Scientist: A phenylalanine sits between an isoleucine and a leucine in a loop of our target, a DUF2922 domain-containing protein from Bacilli. An antibody Fv is modelled against that loop and the nearby helix and strands.

The target is: MKEVLQLSFLTSASKAVHLQIQNPKQPVDPVAVNAAMDAIVGSDIFLFPTGRIIKKVAAKVNTSDTSILTLP

The starting design is: VH: EVQLEESGGGLVTPGGSLRLSCAASGYSIKNVIMSWVRQTPEKRLEWVAFILPAINLISYPDTVKGRFTISRDDAKNTLYLQMSSLQSEDTAMYYCTRHGKKGLLYWGRGTTLTVSS VL: QAVVTQESALTTSPGETVTLTCRSSTGDVTVVNYANWVQEKPDHLFTGLIGARNYRRAGVPVRFSGSLIGGKAALTITGAQTEDEAIYFCALAYEKTLVFGGGTKLTVL

This is the structural model for those sequences.
């Protein structure tokens, strides 16, 4: 099972942007994620075509799993 | 004041490996964006890795991807840079940096890596 | 990819105003991607001076100011002092990284 953490923000042009963390620190702790998103907004180091990140929007964990079928 | 102290630099032959350490004091690095920046003998500054430890957000430029690994030990408040397949162009002073408010950079004193035959 | 260009050297005198510039190969530097400015003094002493959008580090003299001039980021030192002799780097933010300029050696005679 694989977990990918997606963080969503608004830019200064009010457009949604996303950051993906492919190997998030386990377990995914909502308090830690919230604090990390605050650090990202406060650091002002990410610049998208639509501007800098100004606001947190959401965080979600996408999970996927793959099972190999045994064929008769 | 924020204190960052790098260690682990030295002389390595081409193809070798070395791990740098950066001890932080006066604050926790857990929720702070941390980076390694190097200054080449030509005085150019190059970003080589960053991490936000709390969520394991990590990024590398293509020049070091696959050869360098940034990591941390949150309990020791310490950042690491594992370097492998070292070549002469990796010769530099390596700095641990912290990204503060508005991207303001806080720098350590650096540790020297020399890659030479 | 992106290249950040600075003057290689500038000379000024105590009390004069000097402006260092920082250009991006990808286009004009805008209000949303102001440069970060870093000072290097001997021996390898790096100090972050100005963060994004002219955010001056506590303890940095007010004579240091960041701005935009003609599509370039600028660091202006109003009333330069002899202790301001140093190498000044700018860094521009891009989507996932900072890219540093080549540095400007400022001489104060």
């Amino acid at each position: 099972m694989k977990e990918v953490l997606q963080l969503s923000f608004l830019t200064s042009a009010s457009k949604a942007v996303h950051l993906q963390i492919q190997n998030p620190k386990q377990p995914v702790d909502p308090v830690a994620v919230n604090a990390a998103m605050d650090a990202i907004v406060g650091s002002d180091i990410f610049l998208f075509p639509t501007g800098r990140i100004i606001k947190k929007v959401a965080a979600k964990v996408n999970t996927s799993d793959t099972s190999i079928l045994t064929l008769p | 004041e924020v204190q960052l102290e790098e260690s682990g630099g030295g002389l390595v032959t081409p193809g070798g490996s070395l791990r740098l350490s950066c001890a932080a004091s006066g604050y926790s690095i857990k929720n702070v964006i941390m980076s390694w920046v190097r200054q080449t003998p030509e005085k150019r500054l190059e970003w080589v890795a960053f991490i936000l430890p709390a969520i394991n957000l990590i990024s590398y430029p293509d020049t070091v991807k696959g050869r360098f690994t940034i990591s941390r030990d949150d309990a020791k408040n310490t950042l690491y840079l594992q370097m492998s397949s070292l070549q002469s162009e990796d010769t530099a002073m390596y700095y641990c940096t912290r990204h503060g408010k508005k991207g303001l950079l806080y720098w350590g004193r650096g540790t020297t890596l020399t890659v030479s035959s | 990819q992106a290249v950040v260009t600075q003057e290689s050297a500038l000379t000024t005198s105590p009390g004069e105003t000097v402006t260092l510039t920082c250009r991006s190969s990808t286009g004009d530097v805008t209000v949303v991607n102001y440069a970060n400015w870093v000072q290097e003094k001997p021996d390898h002493l790096f100090t972050g001076l100005i963060g994004a959008r002219n955010y001056r580090r506590a303890g940095v003299p007010v004579r240091f100011s960041g701005s935009l001039i003609g599509g370039k980021a600028a660091l202006t030192i109003t009333g330069a002092q002899t202790e301001d002799e140093a190498i000044y780097f700018c860094a521009l933010a891009y989507e996932k990284t900072l890219v540093f300029g080549g540095g400007t050696k400022l001489t104060v005679l």

Colleague: The structures and the binding changes both come from computation, and neither is measured. Numbering is sequential along each chain. H: and L: mark the heavy and light chains, and target residues have no prefix.

Scientist: Sort H:L57F into one of three bins: stronger binder, weaker binder, or no change.

Colleague: A far weaker binder, by prediction. H:L57, in CDR-H2, rests against I21 and F46. Phenylalanine is also hydrophobic, though larger and flat, but this mutant cannot be placed reliably on the target, so no new contacts explain the loss.

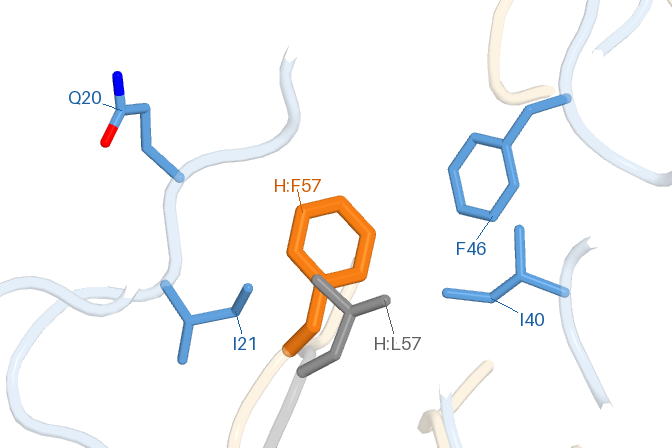
H:L57F near Q20, I21, I40 and F46, with the old side chain gray, the new one orange and target residues blue. Dashes in these pictures mark polar contacts in a single prediction; the text counts only contacts that most of the models share.

Scientist: Does H:L57F together with H:A54S and H:K102H lose or gain affinity?

Colleague: It loses a great deal of predicted affinity. Originally H:A54 skims K25 and A32, and H:K102 has a backbone hydrogen bond with G42. Again the binding arrangement is uncertain, so the added edits do not rescue H:L57F.

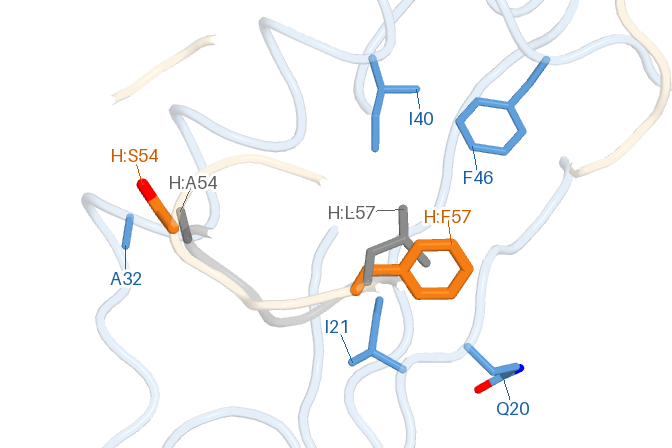
H:L57F and H:A54S near I21, A32, I40 and F46.

Scientist: How does binding shift, if at all, with H:K101D?

Colleague: It isn't predicted to shift. This CDR-H3 position only grazes G42 as either lysine or aspartate, which may be why reversing its charge matters little. The starting design remains the baseline.

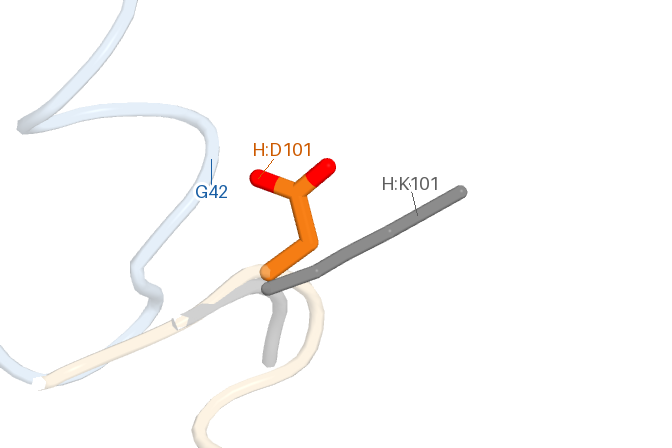
H:K101D beside G42.

Scientist: Which bin for H:P53A, H:H99Y and L:K96E together?

Colleague: Stronger binder, as modelled, and this mutant becomes the baseline. In CDR-L3, L:E96 lies against F46, which the lysine only brushes. H:Y99 keeps the histidine's contact with I45, and H:A53, like the proline, hardly reaches K25. Meanwhile H:I33 trades I40 for F46, and L:V32 loses L47. Closer packing around F46 may help, but no single edit can take the credit.

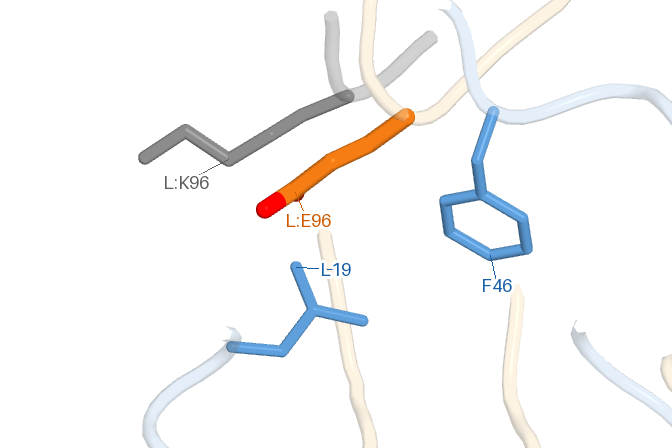
L:K96E near L19 and F46.

Scientist: Does L:R53H lose or gain affinity against that baseline?

Colleague: It loses heavily in the prediction. L:R53, in CDR-L2, sits near the similarly charged R52, so replacing it might seem to relieve repulsion. Yet the mutant has no dependable placement, and the contacts leave the loss unexplained.

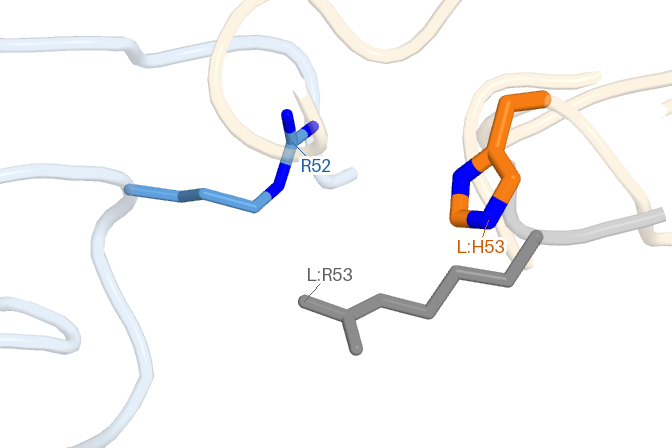
L:R53H laid onto the earlier design's pose, beside R52.

Scientist: How does binding shift with L:V32W, L:N33M and L:A52R?

Colleague: Predicted binding shifts downward. L:W32 exchanges the valine's contact with G51 for S12, L47 and R52. L:M33 presses closer to L47, and L:R52 adds a salt bridge to D44, which the alanine simply touches. However, H:I33 loses F46 and L:A93 loses I45. The bulkier side chains may gain their contacts at the expense of the fit around the hydrophobic loop.

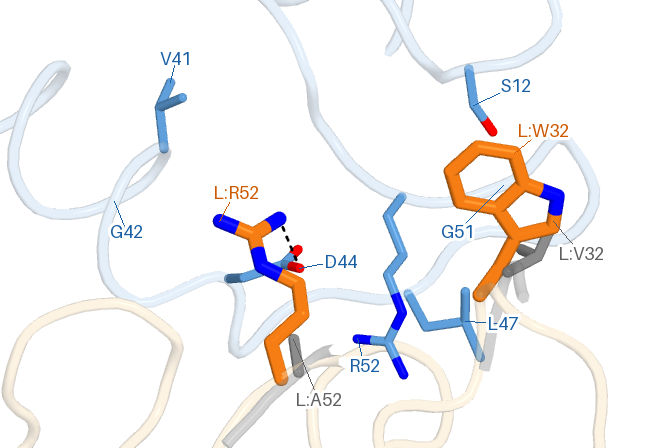
L:V32W and L:A52R near S12, D44, L47, G51 and R52.

Scientist: Stronger, weaker or no change for L:Y34H, L:E95Q and L:L98F?

Colleague: No change is predicted. L:H34 keeps the tyrosine's hydrogen bond to D44, but loses the one to R52 and the packing against both. L:Q95 retains the backbone bond with L47, which needs no particular side-chain group, and L:F98 meets I45 as the leucine does.

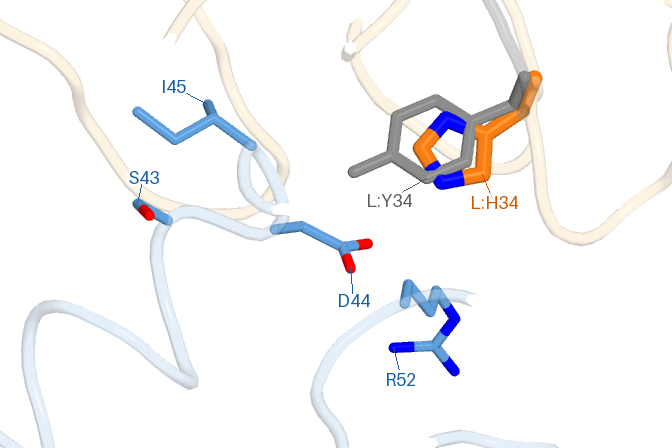
L:Y34H near S43, D44, I45 and R52.

Scientist: Is affinity lost or gained with H:I55V, L:Y34I and L:R53H?

Colleague: Much of the computed affinity is lost. H:V55 still touches L5, I21, V33 and A36. L:I34 contacts D44, I45 and R52 but cannot make the tyrosine's hydrogen bonds, and L:H53 has no lasting target contact. Elsewhere, H:N56 loses P24, L:A52 loses D44 and L:A93 loses I45. L:R53H is a suspect because it does badly alone, though the other edits may contribute.

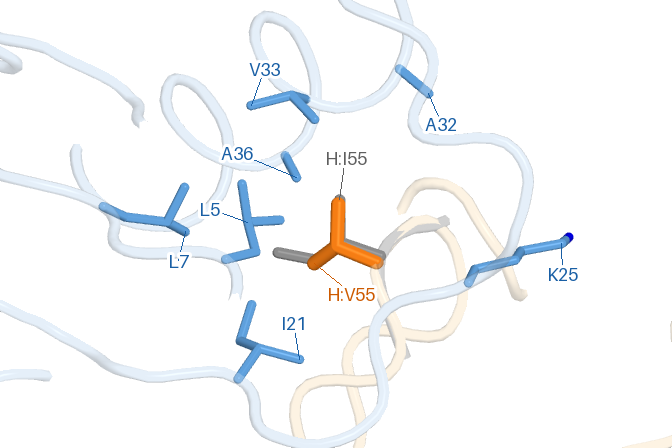
H:I55V near L5, I21, V33 and A36.

Scientist: Does binding shift with L:Y34F alone?

Colleague: It stays about level in the model. Removing the hydroxyl from this CDR-L1 residue removes its hydrogen bonds to D44 and R52, and the ring no longer stays against the target. Those interactions appear dispensable here, and the baseline stands.

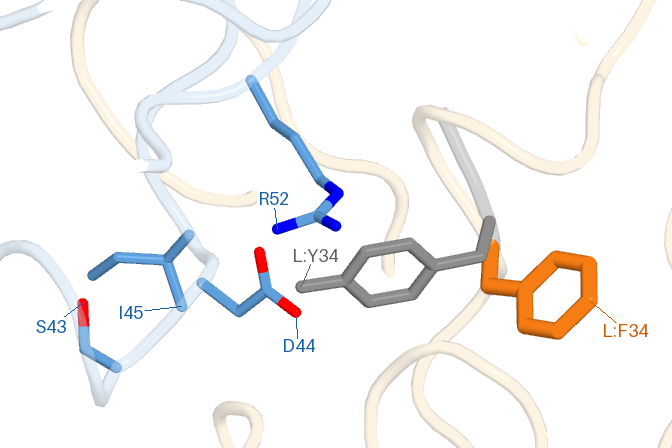
L:Y34F near S43, D44, I45 and R52.

Scientist: Which bin does H:L57F fall into on the current baseline?

Colleague: Stronger binder, by prediction, and it is carried forward. Here the leucine contacts only I21, whereas the ring reaches L19, I21, I40 and F46, plausibly filling a hydrophobic hollow between strand, helix and loop. The same edit does very badly on the starting design. The backgrounds differ only by H:P53A, H:H99Y and L:K96E, so its effect depends on something in that group, though the contacts don't say what.

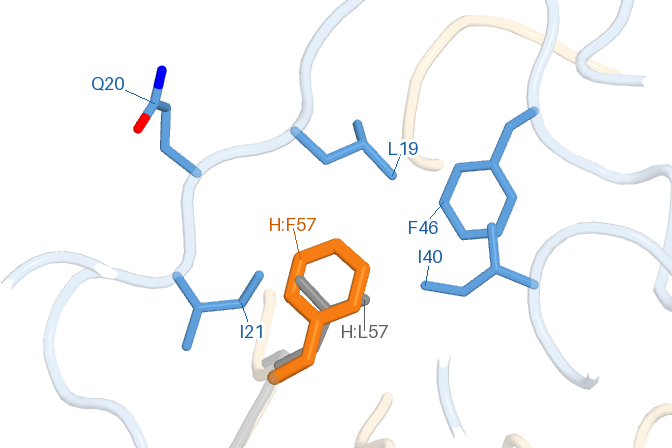
H:L57F near L19, I21, I40 and F46.

Scientist: Does the mutant with H:I33F, H:K102L and L:Y94G lose or gain affinity?

Colleague: It is expected to lose affinity. H:F33, in CDR-H1, extends the isoleucine's F46 contact to I40, S43 and I45. H:L102 keeps the backbone bond with G42 and leans on D44, while L:G94 makes a backbone bond with L47, which the tyrosine only skims. These added contacts don't explain a loss. Replacing a positive side chain with a greasy one beside acidic D44 could be costly, but that edit isn't isolated.

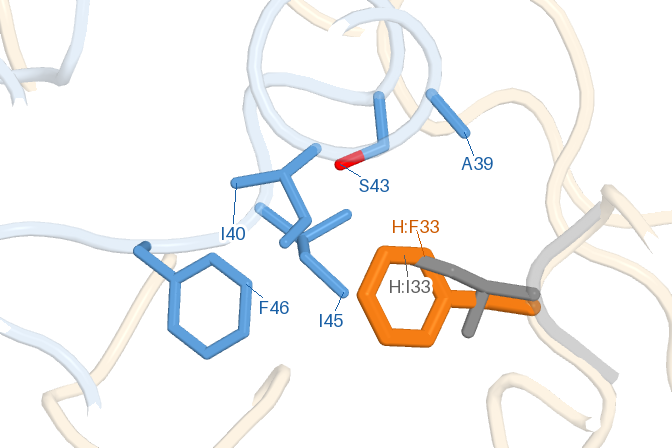
H:I33F near I40, S43, I45 and F46.

Scientist: How does binding shift, if at all, with H:I55L?

Colleague: It shifts sharply downward in the prediction. Leucine keeps I21, V33 and A36 but loses L5 and the backbone bond with K25. Next door, H:N56 loses both its hydrogen bond to the N23 backbone and its contact with P24. Leucine and isoleucine are the same size, so I infer that moving the branch point unsettles this stretch of CDR-H2.

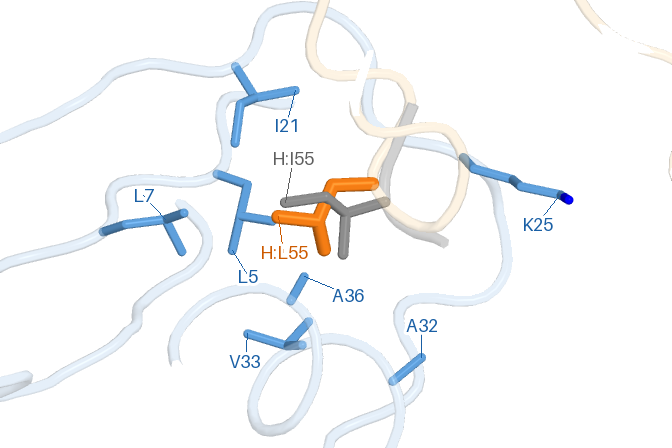
H:I55L near L5, I21, K25, V33 and A36.

Scientist: Sort L:V31Q: stronger, weaker or no change?

Colleague: No change, as computed. Neither valine nor glutamine holds a contact with the target from this CDR-L1 position, so there is probably little to gain or lose.

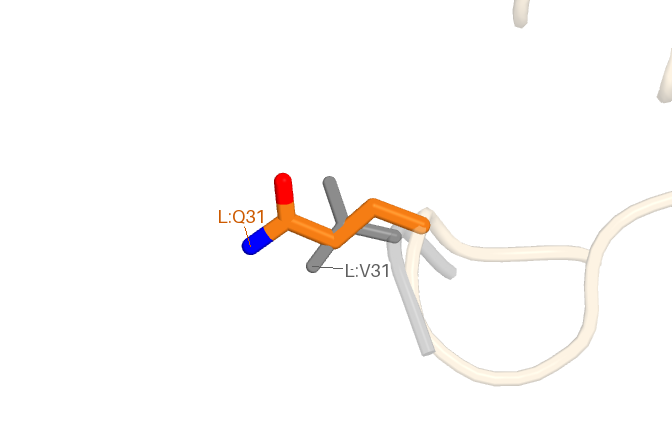
L:V31Q, with no target residue close enough to be drawn.

Scientist: Does H:K30E lose or gain affinity?

Colleague: Neither gain nor loss is predicted. The CDR-H1 lysine sits near K25, and glutamate removes that pairing of positive charges. But it forms no persistent contact of its own, and the repulsion seems to cost little. The baseline stays.

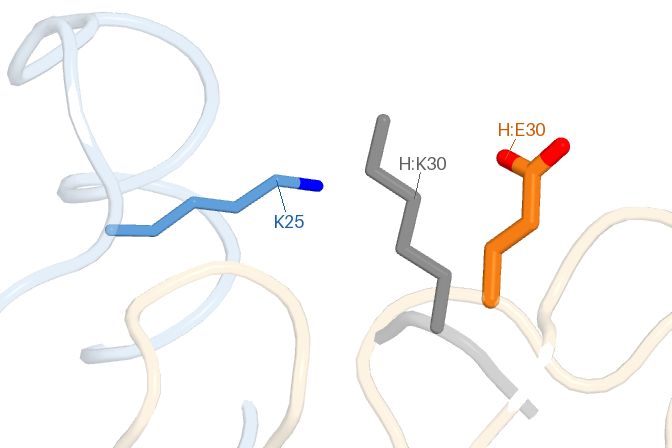
H:K30E near K25.

Scientist: Is there any shift with L:E96N?

Colleague: None to speak of in modelled binding. Asparagine sits against F46, which the glutamate only grazes in this baseline. That suggests neither the negative charge nor the closer contact is decisive here.

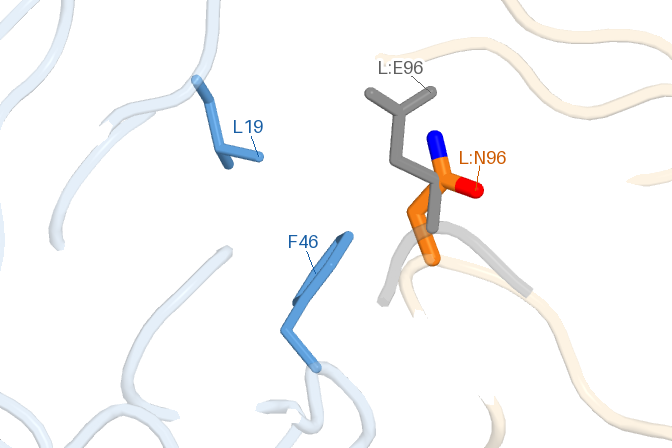
L:E96N near L19 and F46.

Scientist: Which bin for L:V32D?

Colleague: Stronger binder in the prediction, and it becomes the baseline. The CDR-L1 valine touches G51 and has a backbone hydrogen bond to R52. Aspartate keeps G51, settles against R52 with a salt bridge, and hydrogen-bonds to S12, although H:I33 loses F46. A short acidic side chain likely suits this polar edge because it can pair with both an arginine and a serine.

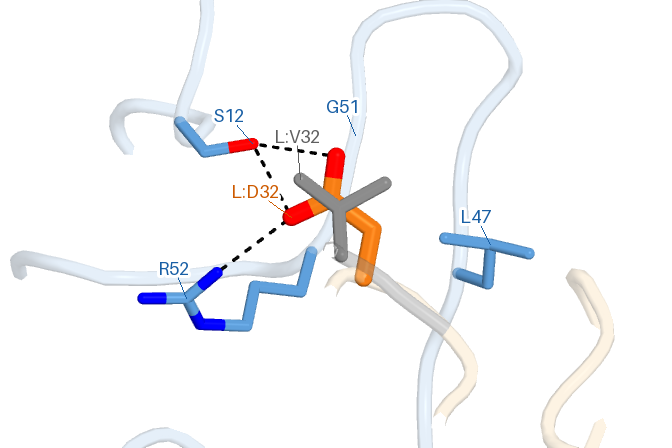
L:V32D near S12, L47, G51 and R52.

Scientist: Do H:Y99P, L:D32N and L:E96D together lose or gain affinity?

Colleague: They bring a large predicted loss. Neutral L:N32 gives up the R52 salt bridge and the S12 hydrogen bond. H:P99 still touches I45, but H:K102 loses its backbone bond with G42 and L:L98 loses I45, perhaps because proline reshapes CDR-H3. L:D96 brushes F46 as before. The lost charge and the proline are both plausible causes, and this mutant cannot separate them.

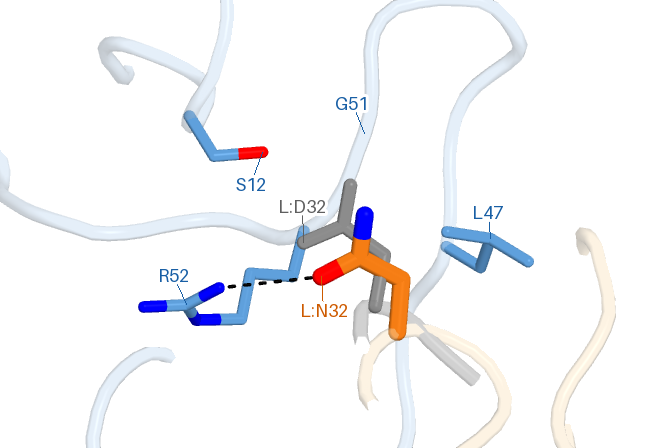
L:D32N near S12, L47, G51 and R52.

Scientist: How does binding shift, if at all, with L:E95G?

Colleague: It isn't expected to shift. Glycine keeps the backbone bond with L47, as glutamine does in the earlier mutant, so the main chain seems to be what counts here. L:Y94 loses its own backbone bond with L47, while H:I33 and L:E96 gain contact with F46. The edit is not kept.

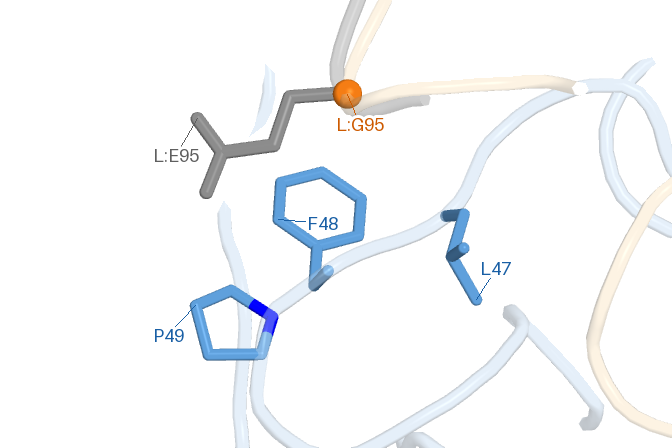
L:E95G near L47, F48 and P49.

Scientist: Which design is best overall?

Colleague: The one carrying H:P53A, H:L57F, H:H99Y, L:V32D and L:K96E. It is predicted to be far better than the start, and its interface is modelled with confidence.

Its sequence is: VH: EVQLEESGGGLVTPGGSLRLSCAASGYSIKNVIMSWVRQTPEKRLEWVAFILAAINFISYPDTVKGRFTISRDDAKNTLYLQMSSLQSEDTAMYYCTRYGKKGLLYWGRGTTLTVSS VL: QAVVTQESALTTSPGETVTLTCRSSTGDVTVDNYANWVQEKPDHLFTGLIGARNYRRAGVPVRFSGSLIGGKAALTITGAQTEDEAIYFCALAYEETLVFGGGTKLTVL

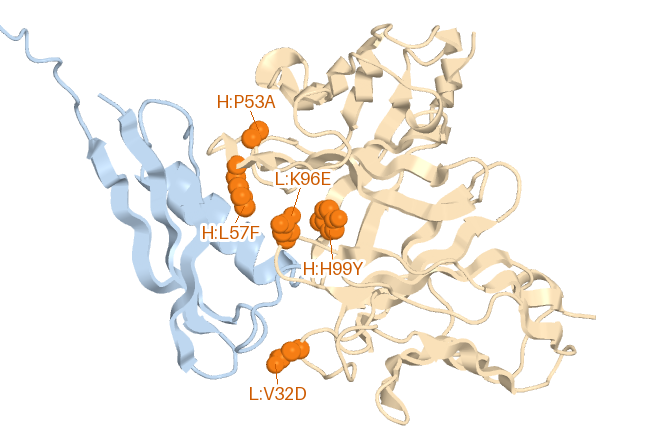
The whole final complex, with the target pale blue, the binder pale orange and side chains that differ from the start as orange spheres.

Scientist: What does this target want from a binder?

Colleague: The predictions favor a hydrophobic CDR-H2 of the proper shape. H:I55 fits among L5, I21, V33 and A36, H:L52 covers A36 and I40, and H:F50 meets F46. H:F57 spans L19, I21, I40 and F46, though its benefit appears only with the group H:A53, H:Y99 and L:E96 in place.

Along the target's loop, H:Y99, L:A93 and L:L98 surround I45, while backbone hydrogen bonds join CDR-H3 to G42 and S43, and CDR-L3 to L47. At the polar edge, the predictions favor aspartate at L:32, facing S12 and R52. They also favor keeping L:R53, which, like H:K102, forms a salt bridge with D44 in the final design.

H:30, H:101, L:31, L:95 and L:96 each tolerate a substitution, and L:34 can do without its hydroxyl. The predictions argue against leucine at H:55 and histidine at L:53. Less certainly, since the edits come in groups, they discourage proline at H:99, removing the charge at L:32, and adding bulk around the loop merely to make more contacts.